# A helical minibinder against a DUF1670 domain

The starting design is a 64-residue minibinder that lays two helices against a DUF1670 domain-containing protein from Bacillota.

Target sequence: MNQVFRKHGAPGLYHDIGPSISHKAWIVSIYLEYKTYSEIARTTRHSTTSIKRYIMDFARVVLCIQKGLSLTETAHIAGISERLAREYAGLYLRYNTPEHAERLQDLITKASRNVAGQEQKGGLAVS

Starting binder: QKEGEIINEILAIIEFFLILLEVIKEIAKKTKNPKYIKSLIKQAKKFFDAYSKRIEEILKESEQ

Here is the predicted structure of the unmutated complex.
Amino acid sequence: MNQVFRKHGAPGLYHDIGPSISHKAWIVSIYLEYKTYSEIARTTRHSTTSIKRYIMDFARVVLCIQKGLSLTETAHIAGISERLAREYAGLYLRYNTPEHAERLQDLITKASRNVAGQEQKGGLAVS
Amino acid sequence: QKEGEIINEILAIIEFFLILLEVIKEIAKKTKNPKYIKSLIKQAKKFFDAYSKRIEEILKESEQ
């Protein structure tokens, strides 16, 4: 049922908000439905490392939208394509509801701390 | 040249705001839940505020 689709392109205002989503957006949607990383990895056959990366990229898109940034800036900051950033924006709007607020807020909070409070510790935290 | 860049930046911001509103419209067309519609309107207001602020900041900077 949750299939990954590609829509070409571009440009009708209506196409980017349709039911078609990438596998990355599909994975994020499962997380927003309160599944565990293990459940998502099993269902989608993606590693938990990749799943966490997709979720963090999604959260960065949400932060950019909350700051009023353009699509190009949002995609650049999140490190993803504009098309994926549009898909993530659509997911955000669909899941920004009382039913999903707790998980959505949790990932936004984690992304905010990751950007704002952390010195560069990447990869070398064990050094 | 510089003025064209500022206008293009503002247009890009407006364009993404319009895309967000189109998504909200499509969600609203598909939902049967009035409480969800109210939530969507609240989101639109927050986006309007954020995007308006961003445009105002760019315009202030350009007056320098």

Every structure here is computed, and every binding outcome is inferred from those structures, with nothing measured.

Binder helix 1 runs across target I65, S70, L71, A89 and L93. Its F16 sits among the first four, while L20, V23, I24 and I27 gather around target L93. From helix 2, Y51 and R54 meet the target loop at G68, F47 rests against target I65, Y92 and L93, and Q43 and Y36 reach target N96 and T97.

Each round makes one or more substitutions in the parent, the best design so far, and is judged against it.

## Helix 1 from target R94 to S70

The first round makes I27->L, and predicted binding is stronger. Both side chains lie against target L93 and R94, so the contacts alone do not explain the gain. Leucine has the same volume as isoleucine but branches farther from the backbone, and may suit the helix or the local surface better. This design becomes the parent.

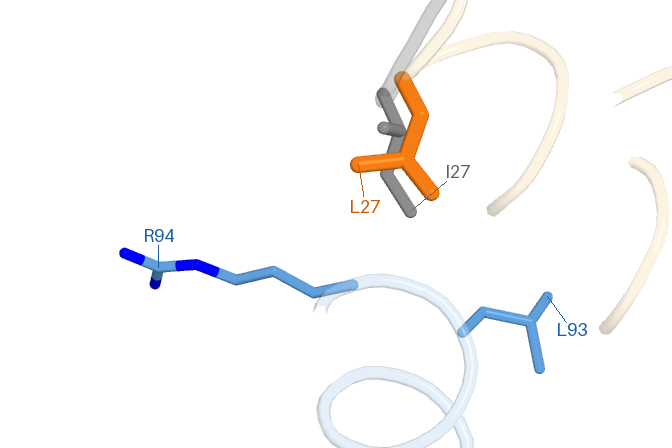
I27->L beside target L93 and R94, with the old side chain gray, the new one orange and the target's residues blue. Dashes in these pictures mark polar contacts in a single prediction; some don't hold up in repeat predictions, and the text doesn't count them.

With F16->Y, predicted affinity falls sharply. The parent's phenylalanine nestles among target I65, S70, L71 and A89, whereas the tyrosine variant cannot be placed on the target with confidence. The only addition is a hydroxyl, which suggests a closely fitted, mostly nonpolar site with no room or partner for it.

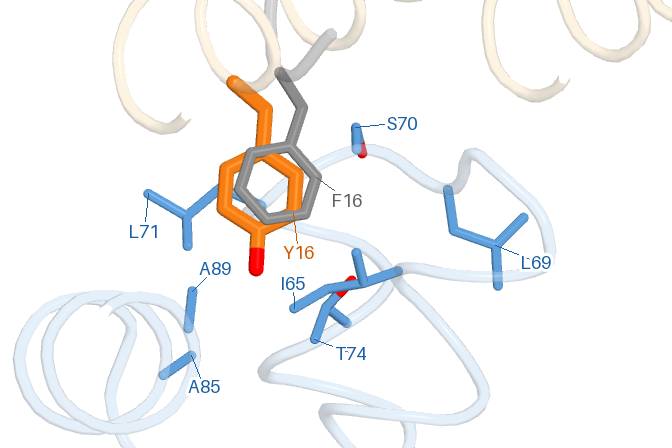
F16->Y among target I65, S70, L71 and A89.

The pair A12->E/L27->K is predicted to impair binding severely. In the parent, A12 grazes target S70 and L27 covers target L93 and R94; the variant has no reliable docking position. Lysine would bring a positive charge near the target's arginine, and glutamate would add bulk and charge near its serine. Either could be responsible, and L27 is retained.

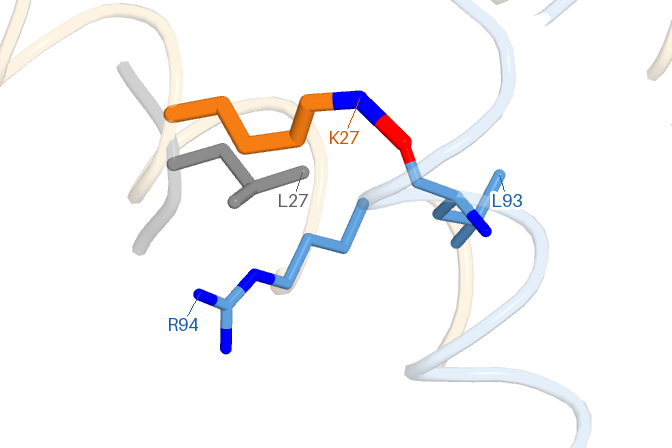
L27->K next to target L93 and R94.

## Around target L93 and N96

Q43->R, on helix 2, is expected to give a much weaker binder. The glutamine rests against target N96 and hydrogen-bonds to it. Arginine stays against N96 and bonds to the backbone of target L93 and N96, so lost contacts do not account for the result. A long, charged side chain may pay more for leaving water here than those hydrogen bonds return.

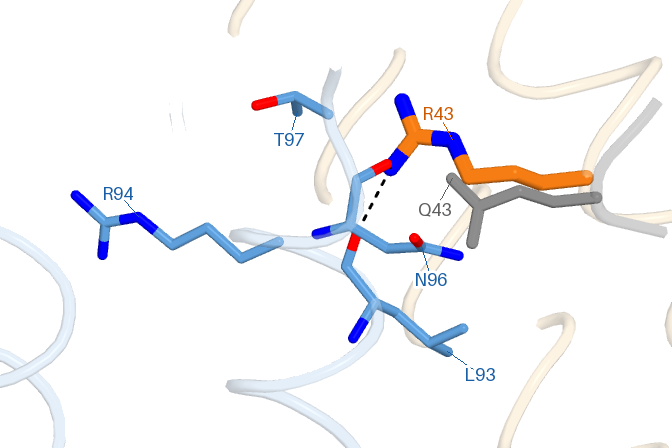
Q43->R near target L93, R94, N96 and T97.

After L20->V, predicted binding is far weaker. The leucine spans target I65 and L93, and with valine in its place the binder's position becomes uncertain. Valine is just as nonpolar in character but is shorter and branches next to the backbone, so it probably cannot fill the space between those two side chains.

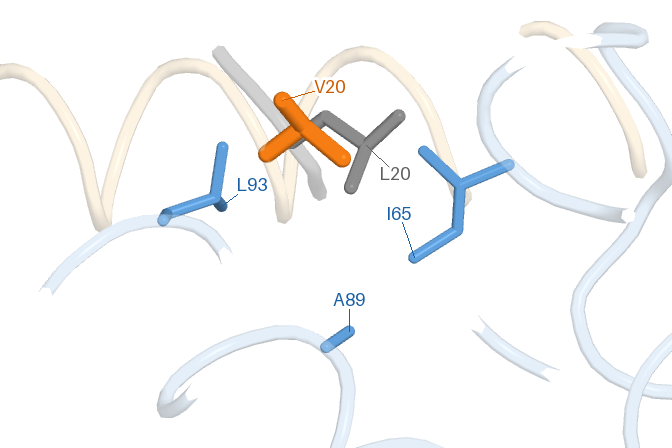
L20->V facing target I65, A89 and L93.

L27->P is computed to be strongly unfavorable. The leucine's contact with target L93 and R94 gives way to a complex that cannot be modelled convincingly. Proline lacks the amide hydrogen that a helix needs and restricts the backbone, so it likely distorts helix 1 as well as shortening the side chain.

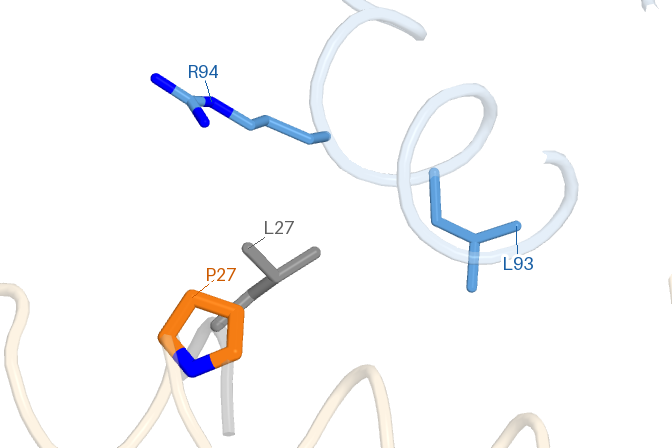
L27->P by target L93 and R94, with the variant laid onto the parent's pose.

## The G68 loop and the faces of helix 1

Y51->F leaves predicted binding essentially unchanged. The tyrosine lies over target G68 and L69 and hydrogen-bonds to the L69 backbone; phenylalanine keeps only the G68 contact. That bond seems to contribute little on balance, perhaps because water can serve the same groups in the unbound proteins. The parent keeps Y51.

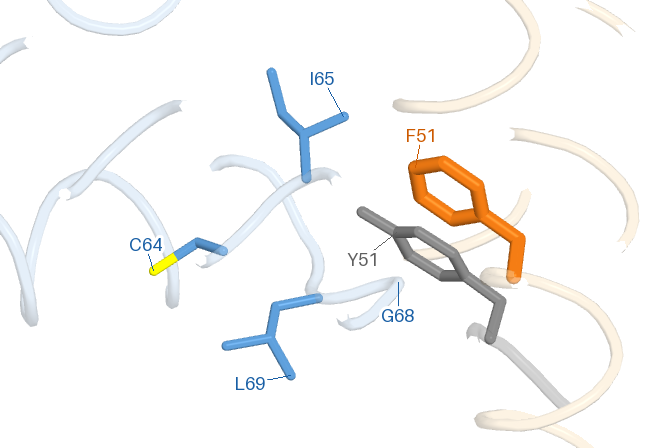
Y51->F beside target I65, G68 and L69.

Predicted affinity drops steeply with L18->E. Neither the leucine nor the glutamate makes a lasting contact with the target, so the contacts offer no explanation. The effect may be indirect, with the new charge disturbing the binder's own structure or its electrostatic match to the target.

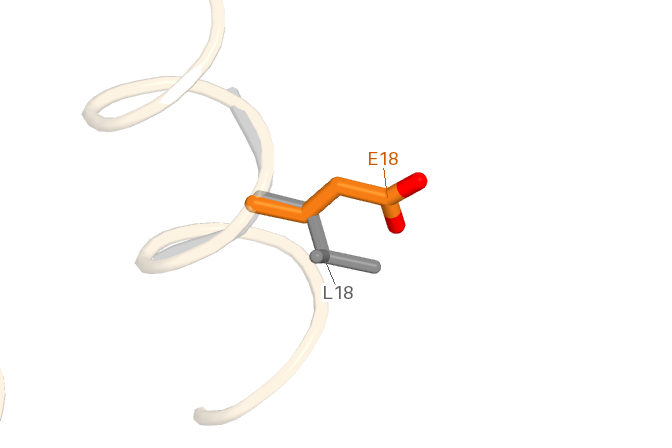
L18->E, with no target residue close enough to be drawn.

The combination I13->A/V23->I is predicted to impair binding. I13 leans on target S70, while the smaller alanine only brushes G68 and S70. At binder position 23, isoleucine meets target G90 and L93 just as valine does in the parent, and binder Y36 gains contact with target T97. The thinner contact at position 13 is a plausible cause, but the two substitutions are not separated.

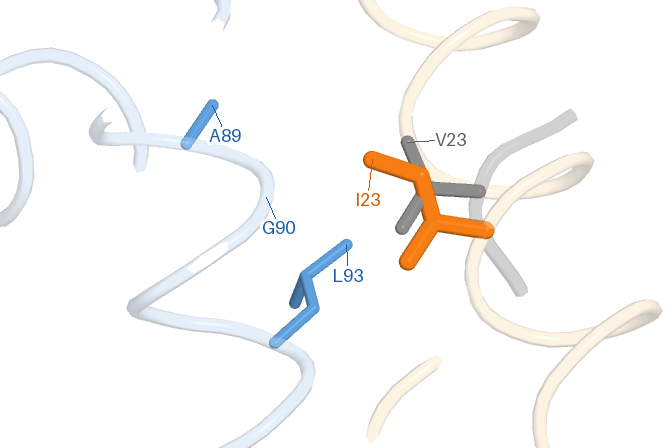
V23->I opposite target A89, G90 and L93.

## The surface at target S70 and L71

F16->Y/R54->T is expected to be a far weaker binder. In the parent, F16 occupies its site by target I65 and L71, and R54 lies along target G68 and L69. The variant finds no dependable placement. Since F16->Y alone already causes a large predicted loss, this round says little about threonine at position 54.

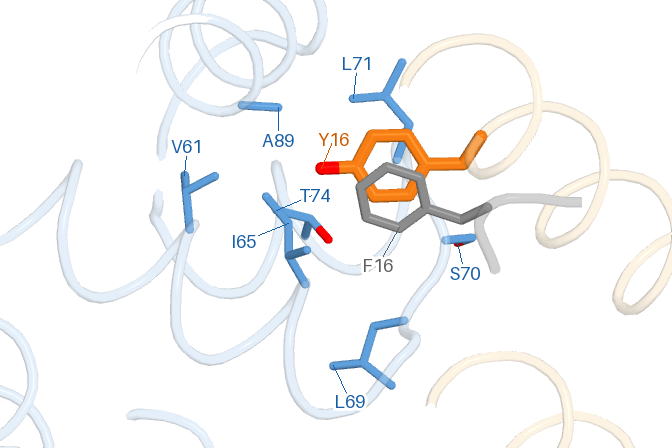
F16->Y surrounded by target V61, I65, L69, S70, L71, T74 and A89.

For F16->L/L20->M, predicted binding is again much weaker. The parent's F16 and L20 share target I65 and together cover the stretch from L71 to L93, but the variant's docking is unresolved. Both replacements are hydrophobic, so a nonpolar surface alone is apparently not enough. Trading a flat ring for a smaller branch, and a branch for a flexible chain, may spoil the fit, though the share of each is unknown.

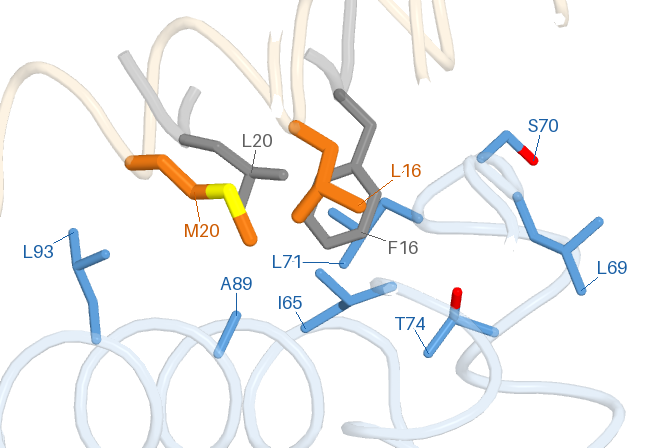
F16->L/L20->M across target I65, S70, L71, A89 and L93.

I13->D is computed to be highly unfavorable. Isoleucine sits against target S70, whereas aspartate leaves the binder without a well-defined position. A short carboxylate is costly to shield from water and is a poor helix former. Taken with the earlier alanine variant, this suggests that position 13 benefits from nonpolar bulk.

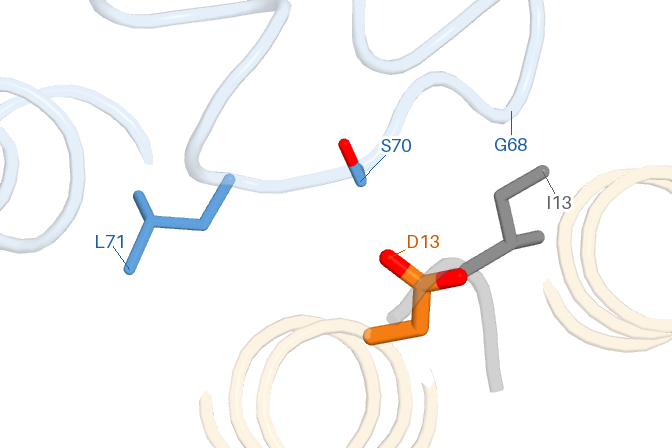
I13->D near target G68, S70 and L71.

With F16->M, predicted affinity falls, though less than with tyrosine. Methionine preserves the contacts with target I65, S70 and L71 but loses A89. A flexible nonpolar chain seems able to enter the site without filling it as the ring does. The parent still differs from the start only by I27->L.

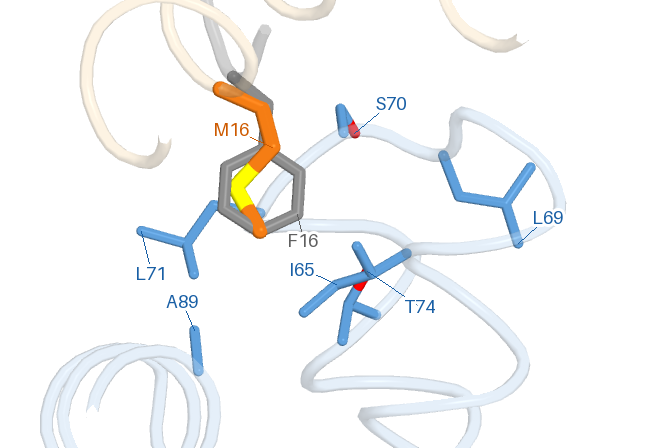
F16->M among target I65, S70, L71 and A89.

## Helix 2 and the surface from target Y92 to T97

Q43->L/F47->I is predicted to improve binding. Leucine gives up the glutamine's hydrogen bond to target N96, but stays against that residue and adds Y92 and L93. Isoleucine only skims target L93, where F47 pressed on I65, Y92 and L93. Meanwhile, binder Y51 gains contact with target I65.

The nonpolar contact is thus redistributed along helix 2, with L43 and Y51 taking up surface that F47 covered. A preference for nonpolar packing at position 43 would also fit the arginine result, but neither substitution can be credited alone. Both are carried into the new parent.

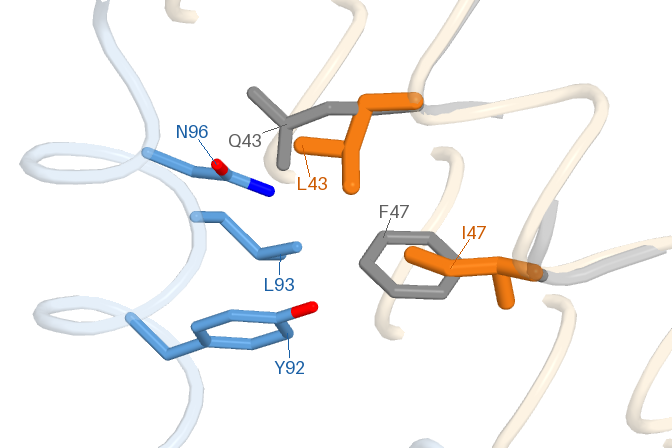
Q43->L/F47->I against target Y92, L93 and N96, with the old binder laid onto the new pose.

Y36->T makes no appreciable difference to predicted affinity. The tyrosine rests on target T97, and the shorter threonine has no persistent contact with the target. This peripheral interaction appears dispensable, and the parent stays as it is.

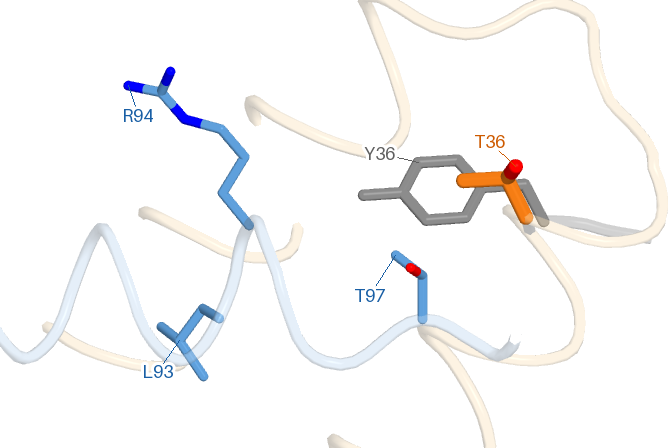
Y36->T near target L93, R94 and T97.

L40->Y is computed to be about neutral. The leucine makes no sustained target contact, while the larger ring lightly touches target L93, R94 and T97. There seems to be room for it, but such glancing contact probably buries too little surface to help. The substitution is not kept.

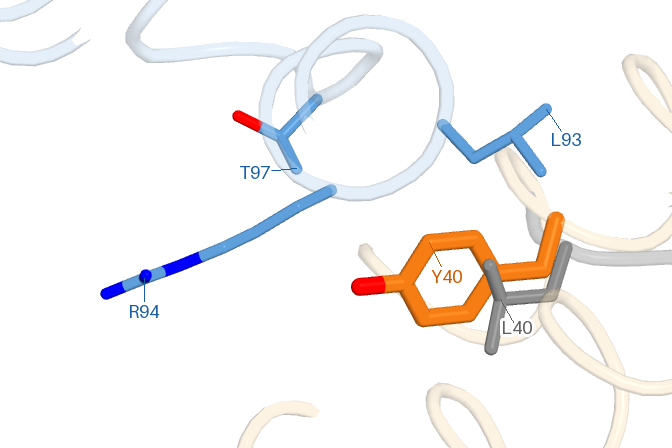
L40->Y alongside target L93, R94 and T97.

With V23->E/L40->Y, predicted binding stays level with the parent's. Glutamate lies against target L93 as valine does, and Y40 again skims target L93, R94 and T97. Binder I19 gains contact with target R86, and binder K35 with target P98. Because L40->Y alone changes little, glutamate appears tolerated at position 23, perhaps by laying its methylene groups on the leucine and leaving its charge in water. Neither substitution is carried forward.

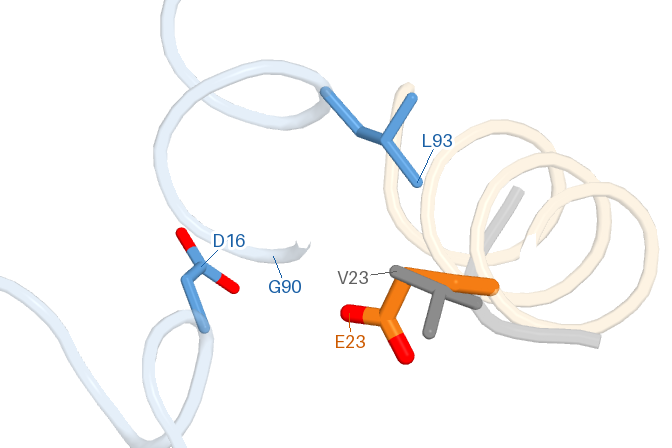
V23->E near target D16, G90 and L93.

## The assembled interface

The best design overall carries I27->L/Q43->L/F47->I. Its predicted binding is far stronger than that of the starting design, and its interface is modelled with confidence.

Final binder: QKEGEIINEILAIIEFFLILLEVIKELAKKTKNPKYIKSLIKLAKKIFDAYSKRIEEILKESEQ

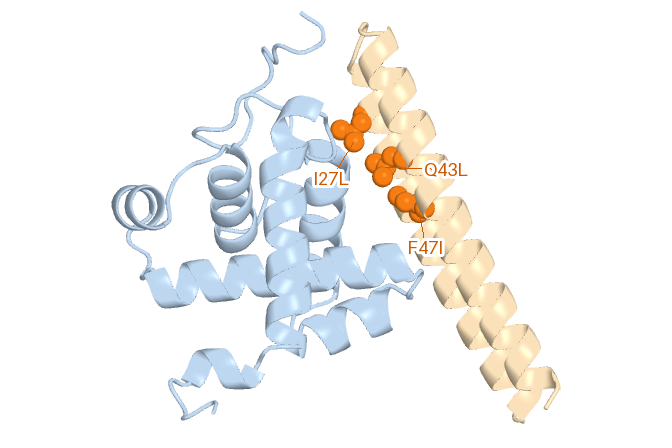
The whole final complex, with the target pale blue, the binder pale orange and the side chains that differ from the start as orange spheres.

The predictions favor a closely fitted nonpolar face over target I65, L71, A89 and L93. Binder F16 and L20 appear to carry its center: phenylalanine outperforms both tyrosine and methionine at position 16, and position 20 prefers leucine to the shorter valine. On either side, the models favor isoleucine at position 13 against target S70 and leucine at position 27 against target L93 and R94. On helix 2 they favor L43 together with I47, with the leucine reaching target Y92, L93 and N96.

The margins are more permissive. The Y51 hydroxyl and the Y36 ring can each be lost with little predicted effect, position 40 accepts tyrosine, and position 23 accepts glutamate in its company. The predictions argue against aspartate at position 13, arginine at 43, proline at 27, and glutamate at 18 even though it makes no steady target contact. At this site, they reward the shape of nonpolar side chains more than the hydrogen bonds around them.